# Fitting an antibody to a helical face of a maize repeat protein

How can an antibody cover a patch of greasy, aromatic side chains while also satisfying the charged groups among them? Burying nonpolar surface is generally favorable, but burying an arginine or lysine without a partner is costly. A largely helical site on a pentatricopeptide repeat-containing protein from Zea mays poses this problem. All structures and binding outcomes here are computed predictions, and none comes from an experiment.

Target: MISDAVLVLDRMPRQDTISWNSVISGCSSNGLNSEAIELFIRMWTQGQELDSVDSVTLLSVLPACAQSRYWFAGRVVHGYSVKTGLIGETSLANSLLDMYSNCSDW

Starting antibody Fv: VH: QVQLVQSGAEVKKPGASVKVSCKASGYTSTYYEDSWVRQAPGQGLEWMGVILGESVTIYAQKLQGRVTMTTDTSTSTAYMELRSLRSDDTAVYYCARSEGEPMDVWGQGTTVTVSS VL: DIQMTQSPSSLSASVGDRVTITCRASEDVDDHLSWYQQKPGKAPKLLIYAADNLYTGVPSRFSGSGSGTDFTLTISSLQPEDFATYYCQQDLYLTTFGQGTKLEIK

Predicted structure:
Amino acid sequence: MISDAVLVLDRMPRQDTISWNSVISGCSSNGLNSEAIELFIRMWTQGQELDSVDSVTLLSVLPACAQSRYWFAGRVVHGYSVKTGLIGETSLANSLLDMYSNCSDW
Amino acid sequence: QVQLVQSGAEVKKPGASVKVSCKASGYTSTYYEDSWVRQAPGQGLEWMGVILGESVTIYAQKLQGRVTMTTDTSTSTAYMELRSLRSDDTAVYYCARSEGEPMDVWGQGTTVTVSS
Amino acid sequence: DIQMTQSPSSLSASVGDRVTITCRASEDVDDHLSWYQQKPGKAPKLLIYAADNLYTGVPSRFSGSGSGTDFTLTISSLQPEDFATYYCQQDLYLTTFGQGTKLEIK
Repeated sequence: MISDAVLVLDRMPRQDTISWNSVISGCSSNGLNSEAIELFIRMWTQGQELDSVDSVTLLSVLPACAQSRYWFAGRVVHGYSVKTGLIGETSLANSLLDMYSNCSDW
Repeated sequence: QVQLVQSGAEVKKPGASVKVSCKASGYTSTYYEDSWVRQAPGQGLEWMGVILGESVTIYAQKLQGRVTMTTDTSTSTAYMELRSLRSDDTAVYYCARSEGEPMDVWGQGTTVTVSS
Repeated sequence: DIQMTQSPSSLSASVGDRVTITCRASEDVDDHLSWYQQKPGKAPKLLIYAADNLYTGVPSRFSGSGSGTDFTLTISSLQPEDFATYYCQQDLYLTTFGQGTKLEIK
């Protein structure tokens, strides 16, 4: 549940990119897809947008986007990658391709 | 085939709030996203925001702080509440669902008139 | 945010004419571009998604093309029911609609 992940983040004395990425990755790898996406959106809207979200953030949330089939979330990650130039990283580009191949209704 | 049916027309005074409902009926995907789009008289379409499933929301920046989008899965109903209404909020408000393709199902629209 | 500009803002045409409407994005949106038709007093209807994919049930006289920043909607032979307002929409990074193109009977 997102509430458990939020409780962990709220209790940390300082929240940085590594902390956010760790919780997002933990949610994503445990099949908590909506929670991973909501944490990503929270990080993106509440933090320093371009400097806070990095390629590890995007790699951490993409499996959740693919499995949940929330098209808007996947497109936000894709667009952010293009706008910041992070799409040039091979691992991120491959993860985006994997996301789209798992979303048969794209 | 899903159908979206919206609540009826509203007339409000400046400073009030409005909450428009959008009830889904018929067969629908487990995974869907509901956007809200408004159209002022004689104007184009303006995206207001999206709710992903039940809890994750993204709002248009100009509406941040004035809008809340929610869902009630027990009744298959989405809601959009717009607060601190102004005369330039007069518009037809649409819900639009994405079930694979972007905004492929639309509600019939709800006219909200804000006048003193 | 990504601005979407349609051209022309209005045009007049006769039944049987070939019509093209263009849409330009202020930033690269890849193929994340949709076209909608709206008749007075009615909700919009999806025509084209992902730049060139015809939505189910839409007549084959409608087609889309383009990628990146420049997109075109084509109606190969106008029918009486095609007189409407047409909107493009990008959904790569959030969502933005073009201002609309009103197609009127000549």

Residues are numbered sequentially along each chain, not by an antibody numbering scheme. Each mutant is made from, and compared with, the current lead, meaning the best design so far.

## CDR-L3, CDR-H3 and their surroundings

What does heavy-chain T57→G + light-chain L92→V do to the starting design?

Result: It is predicted to impair binding. Light-chain L92 rests against target H78 and G79, while heavy-chain T57 only grazes target I41. The mutant cannot be placed reliably on the target. Valine's shorter reach or glycine's flexibility could be responsible.

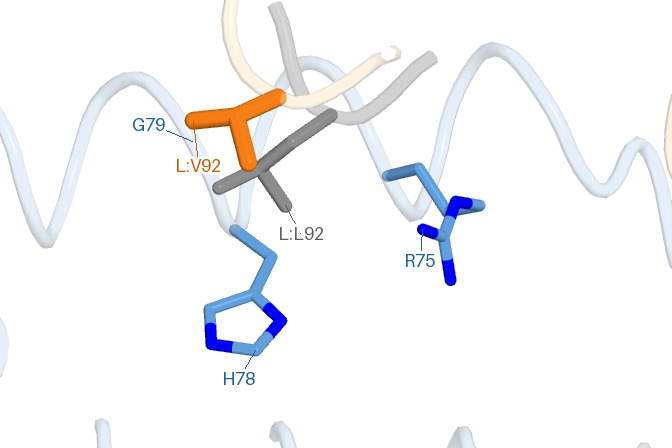
Light-chain L92→V beside target R75, H78 and G79, with the old side chain in gray, the new one in orange and target residues in blue. Only one of the repeated predictions is pictured each time, with dashes for its possible hydrogen bonds; the text goes by what most predictions agree on, which may be fewer bonds.

How does adding a methyl group through heavy-chain G100→A affect binding?

Result: Predicted affinity decreases. The glycine makes only glancing contact with target W71 and W106, and the mutant's binding position is uncertain. CDR-H3 may need glycine's small size or backbone freedom here.

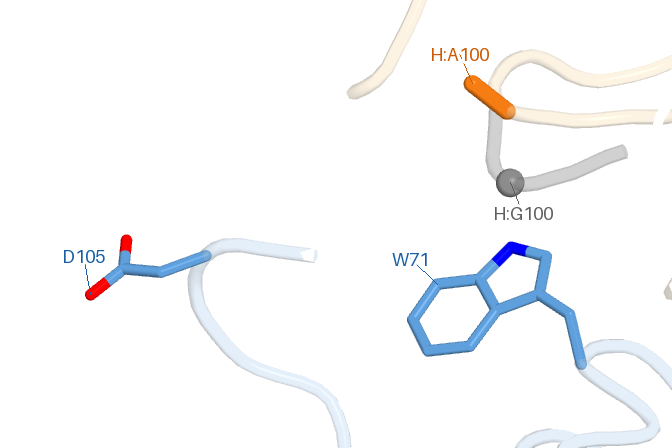
Heavy-chain G100→A near target W71 and D105.

What happens when heavy-chain E99→G removes the neighboring charge?

Result: Predicted binding is essentially unchanged, and the current lead stays. Neither residue keeps a lasting contact with the target, which suggests that this side chain contributes little.

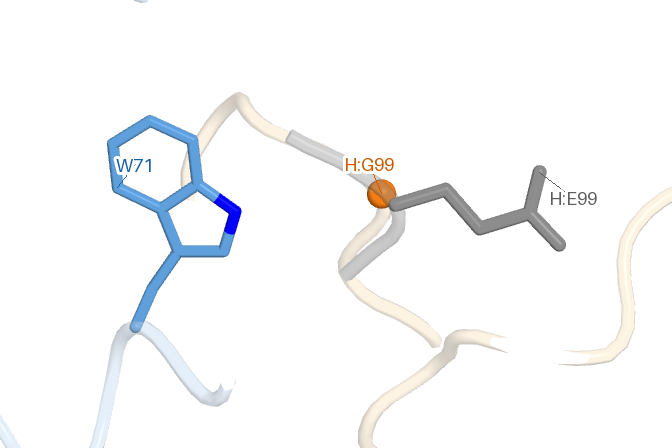
Heavy-chain E99→G near target W71.

How does heavy-chain E101→P + light-chain D91→P fare?

Result: This mutant is a poorer predicted binder. Light-chain D91 holds target R75 through packing, a salt bridge and a backbone hydrogen bond, whereas heavy-chain E101 merely brushes target D105. No dependable complex emerges for the mutant. Losing the arginine's charge partner is a plausible cause, although either proline could also distort its loop.

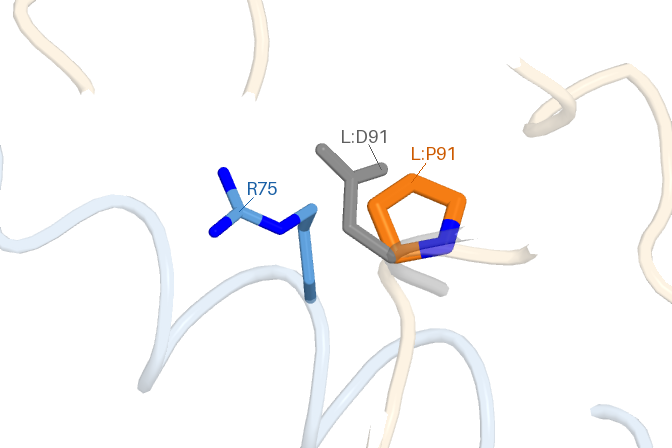
Light-chain D91→P beside target R75.

What follows from light-chain Y93→S, which keeps a hydroxyl but drops the ring?

Result: Predicted affinity decreases sharply. The tyrosine hydrogen-bonds to target W44 and lies against target W44, G79, Y80 and K83. Serine is probably too short to span that surface, and the mutant has no well-defined placement.

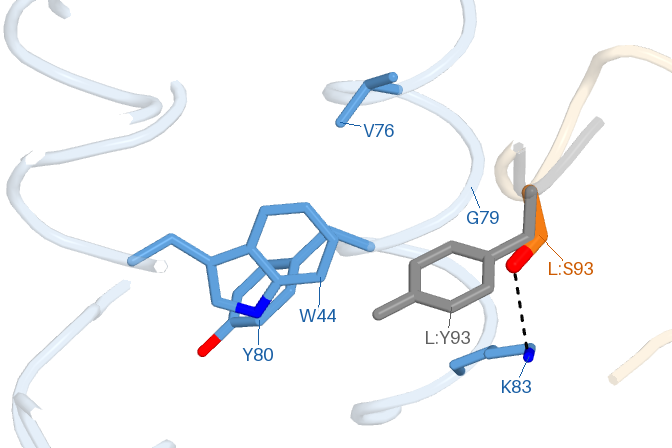
Light-chain Y93→S among target W44, V76, G79, Y80 and K83.

## CDR-H1, CDR-L1 and the interface margins

Does the conservative pair heavy-chain Y32→F + E33→D make a difference?

Result: The pair is predicted to weaken binding. Heavy-chain E33 packs along target Y70, W71 and F72 and hydrogen-bonds to the backbone of W71 and F72, while heavy-chain Y32 hardly meets the target. Aspartate may be too short for those bonds, but the mutant's geometry is unresolved and neither change is tested alone.

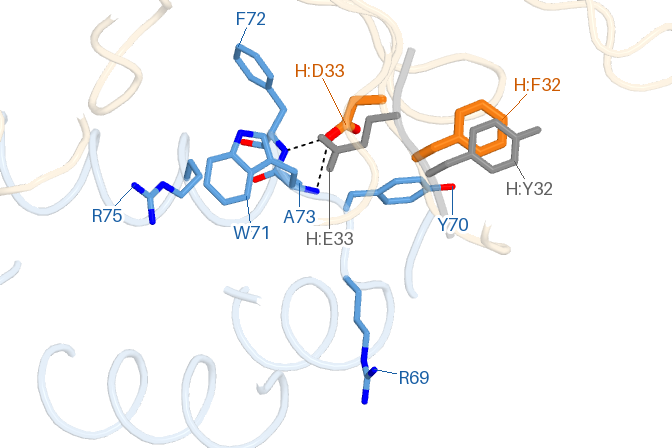
Heavy-chain Y32→F + E33→D near target Y70, W71 and F72.

What is the effect of heavy-chain S55→P + light-chain Y49→F?

Result: The mutant is a much poorer predicted binder. Neither original residue touches the target consistently, and the mutant cannot be positioned with confidence, so contacts do not explain the loss. Proline might disturb the shape of CDR-H2.

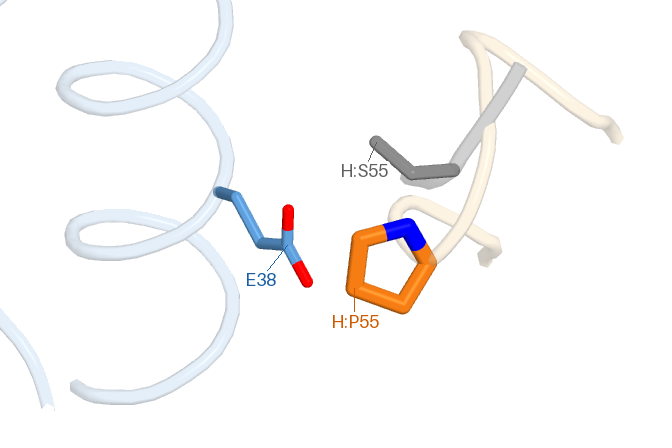
Heavy-chain S55→P near target E38, overlaid on the earlier design's pose.

What about light-chain H32→F + T95→M?

Result: These changes are predicted to improve binding, and the mutant becomes the current lead. The histidine lay against target R75, and phenylalanine keeps that contact while reaching target H78 and Y100. Methionine settles onto target F72, which threonine only skimmed. Elsewhere, light-chain Y93 gains target V76, and heavy-chain E33 loses its packing on target Y70. Broader nonpolar contact probably helps, though the credit cannot be divided.

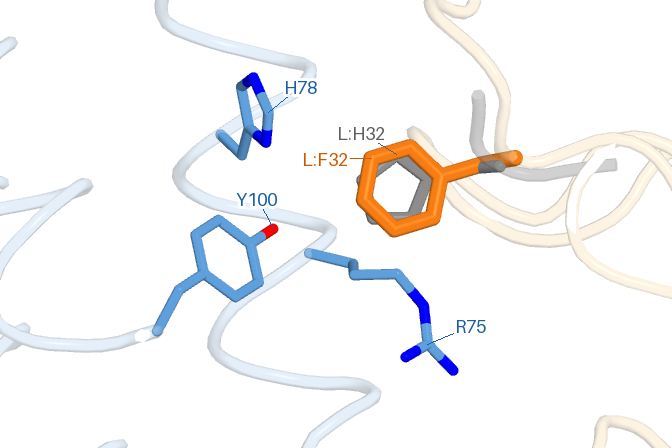
Light-chain H32→F with target R75, H78 and Y100.

## CDR-H2 and the light-chain contacts near target H78

How does the current lead respond to heavy-chain S55→D + T57→I?

Result: Predicted affinity increases, and both changes are carried forward. Where serine had no stable partner, aspartate hydrogen-bonds to target S34 and Y70, and heavy-chain V56 now also leans on that tyrosine. Isoleucine, like threonine, scarcely reaches target I41. The new hydrogen bonds are the likelier explanation, but no mutant isolates them.

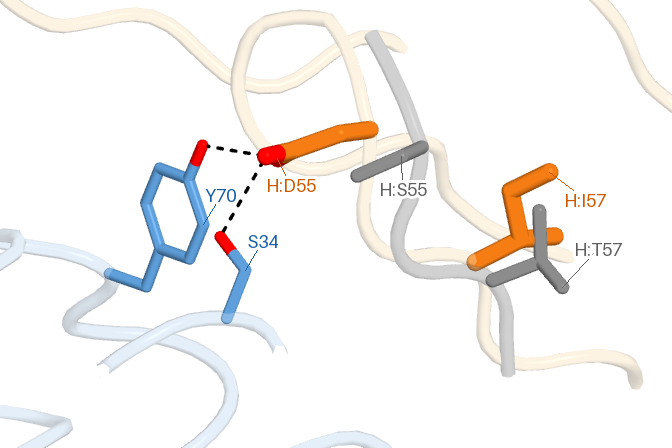
Heavy-chain S55→D + T57→I with target S34 and Y70.

What does light-chain D30→E + F32→S do?

Result: It is predicted to weaken binding. Glutamate hydrogen-bonds to target H78, which aspartate only grazed. Serine hydrogen-bonds to target R75, replacing the ring's packing against target R75 and Y100. Light-chain Y93 and L94 also lose target V76 and F72, respectively, while heavy-chain V56 gains target I37. The added polar bonds apparently fail to repay the lost packing.

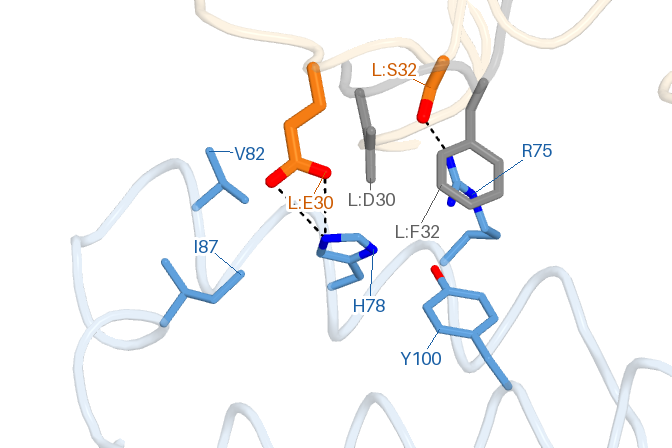
Light-chain D30→E + F32→S with target R75, H78 and Y100.

How does heavy-chain L52→W + light-chain L92→T compare with the current lead?

Result: Predicted affinity falls steeply. Heavy-chain L52 fits against target Y70 and F72, with a backbone hydrogen bond to Y70, and light-chain L92 covers target H78 and G79. The mutant has no trustworthy bound arrangement. Tryptophan may be too bulky, threonine too short and polar, or both.

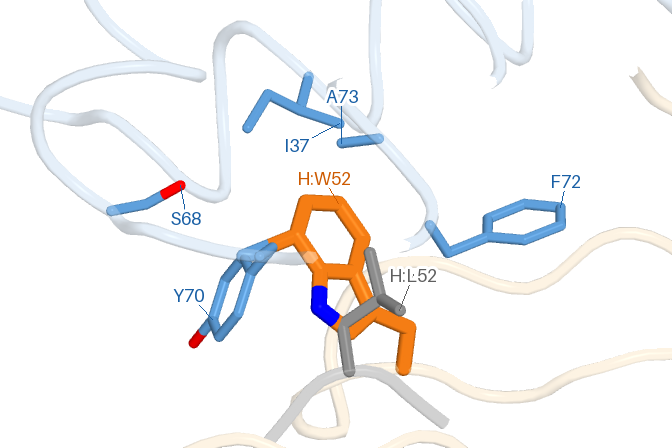
Heavy-chain L52→W among target I37, Y70, F72 and A73.

What happens when heavy-chain I58→F introduces a ring farther along that loop?

Result: The change is predicted to strengthen binding and joins the current lead. Phenylalanine keeps isoleucine's contacts with target I41, W44 and F72 and extends to A73 and V76, so it seems to fill this hydrophobic patch more completely. Nearby, heavy-chain Y31 shifts from target R69 to Y70, heavy-chain V56 trades target E38 for I37, and heavy-chain E33 loses its hydrogen bond to the target F72 backbone.

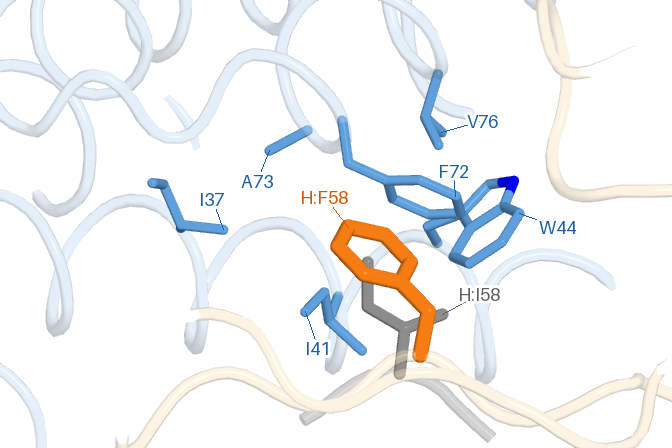
Heavy-chain I58→F among target I41, W44, F72, A73 and V76.

## Along the target from Y70 to K83

What comes of altering charge with heavy-chain G53→D + light-chain E27→R?

Result: The pair is predicted to impair binding severely. Light-chain E27 forms a salt bridge with target K83, which arginine would be expected to repel. Heavy-chain G53 lightly touches target Y70 and may lack room for a side chain. With the mutant's placement uncertain, either could contribute.

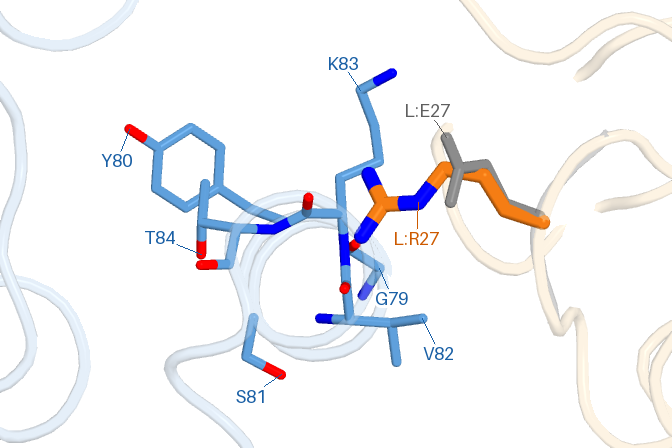
Light-chain E27→R near target Y80, K83 and T84, overlaid on the earlier design's pose.

How does a different aromatic ring, light-chain Y93→H, perform?

Result: This is a far poorer predicted binder. Tyrosine hydrogen-bonds to target W44 and now covers target W44, V76, G79, Y80 and K83. Histidine yields no reliable complex. Together with the serine mutant, this suggests that a smaller, more polar side chain cannot cover the patch.

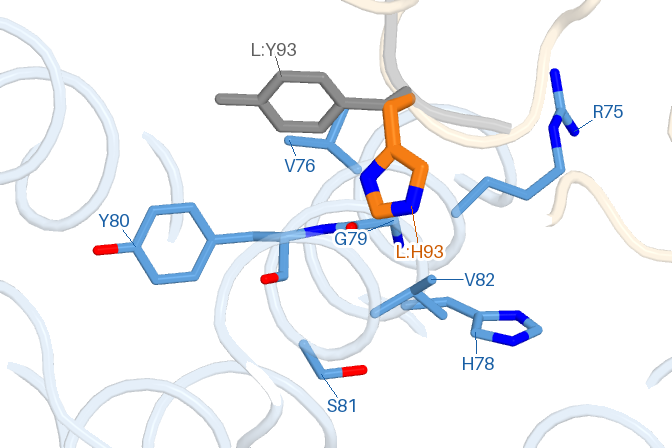
Light-chain Y93→H near target V76, G79 and Y80, overlaid on the earlier design's pose.

And heavy-chain F58→I + light-chain Y93→F?

Result: Predicted affinity decreases. Light-chain F93 retains tyrosine's packing but lacks the hydroxyl that bonds to target W44. Heavy-chain I58 keeps target I41 and F72 while giving up W44, A73 and V76, and nearby heavy-chain contacts rearrange. Undoing the earlier gain at position 58 could account for the loss alone, so the hydroxyl's value remains open.

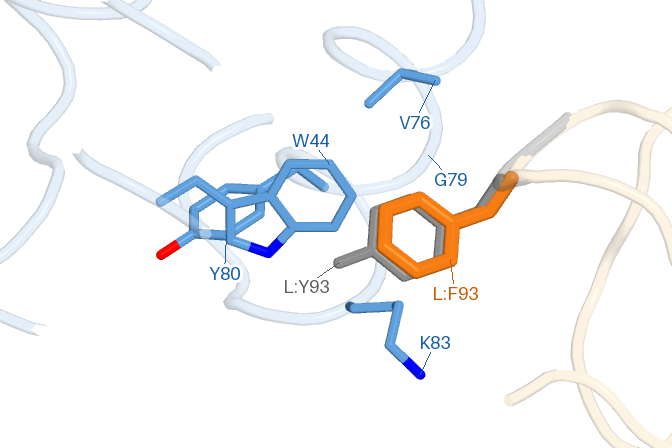
Light-chain Y93→F with target W44, V76, G79, Y80 and K83.

What is the outcome of heavy-chain I57→P + light-chain M95→I?

Result: The changes are predicted to weaken binding greatly. Direct contacts explain little, since proline still grazes target I41 and light-chain I95 still meets target F72. Among other shifts, heavy-chain V56 loses target I37 and heavy-chain F58 loses target A73, although heavy-chain E33 gains contact with target W71. Proline may be displacing its CDR-H2 neighbors, but the light-chain change cannot be excluded.

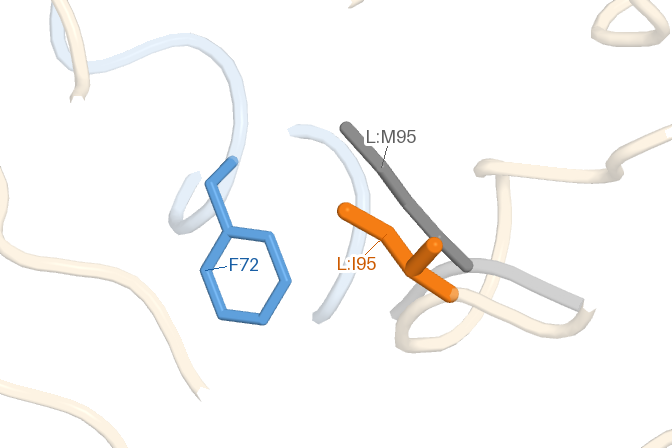
Light-chain M95→I beside target F72.

What does light-chain L92→G do on its own?

Result: It is predicted to impair binding. Leucine lies against target H78 and G79, and its backbone hydrogen-bonds to that of target V76. Glycine loses these contacts and only brushes target R75, while light-chain F32 parts from target Y100. Leucine's nonpolar reach seems to matter, consistent with the paired mutants carrying valine or threonine here.

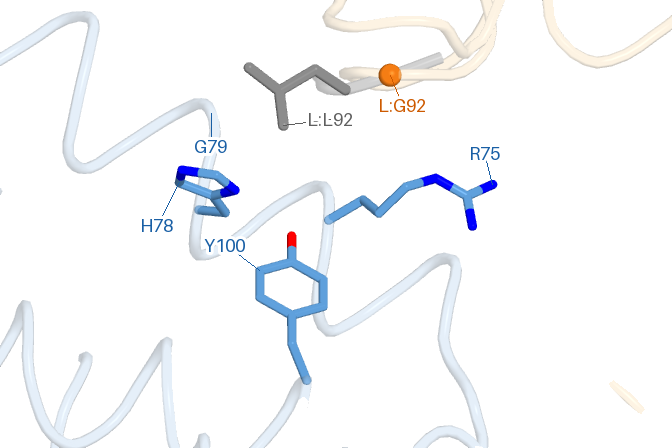
Light-chain L92→G with target R75, H78, G79 and Y100.

## The whole interface

The best design carries heavy-chain S55→D + T57→I + I58→F and light-chain H32→F + T95→M. It is a far better predicted binder than the starting antibody, and its interface is modelled with confidence.

Final Fv: VH: QVQLVQSGAEVKKPGASVKVSCKASGYTSTYYEDSWVRQAPGQGLEWMGVILGEDVIFYAQKLQGRVTMTTDTSTSTAYMELRSLRSDDTAVYYCARSEGEPMDVWGQGTTVTVSS VL: DIQMTQSPSSLSASVGDRVTITCRASEDVDDFLSWYQQKPGKAPKLLIYAADNLYTGVPSRFSGSGSGTDFTLTISSLQPEDFATYYCQQDLYLMTFGQGTKLEIK

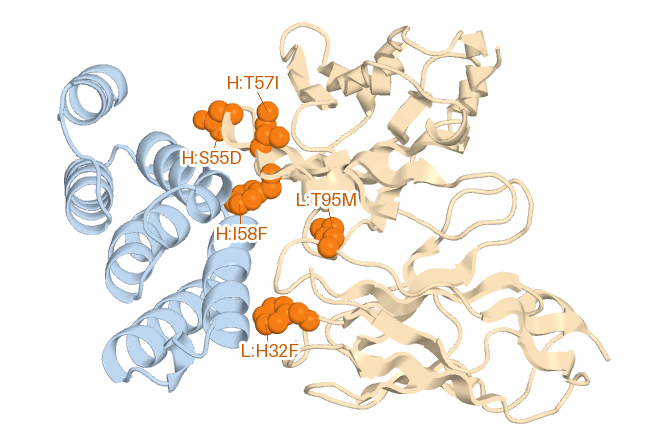
The final complex, with the target in pale blue, the antibody in pale orange and side chains that differ from the start as orange spheres.

The predictions favor aromatic side chains across this helical face. Heavy-chain F58 covers the hydrophobic patch around target I41, W44 and F72, light-chain Y93 bridges target W44 and Y80, and light-chain F32 meets target R75 and Y100. Nonpolar neighbors complete the fit: heavy-chain W47, V50 and L52 and light-chain L94 and M95 surround target F72, and light-chain L92 covers target H78 and G79. Single changes support heavy-chain F58 and light-chain L92 and Y93 most directly.

Around this packing, the favored design places acidic groups opposite specific partners: light-chain D91 with target R75, light-chain E27 with target K83, and heavy-chain D55 with target S34 and Y70.

The predictions argue against shrinking the main packing residues or replacing heavy-chain G100 with alanine. More tentatively, because these changes come in pairs, they disfavor putting proline into the loops, enlarging heavy-chain L52, reversing the charge opposite target K83, and trading an aromatic contact for a hydrogen bond.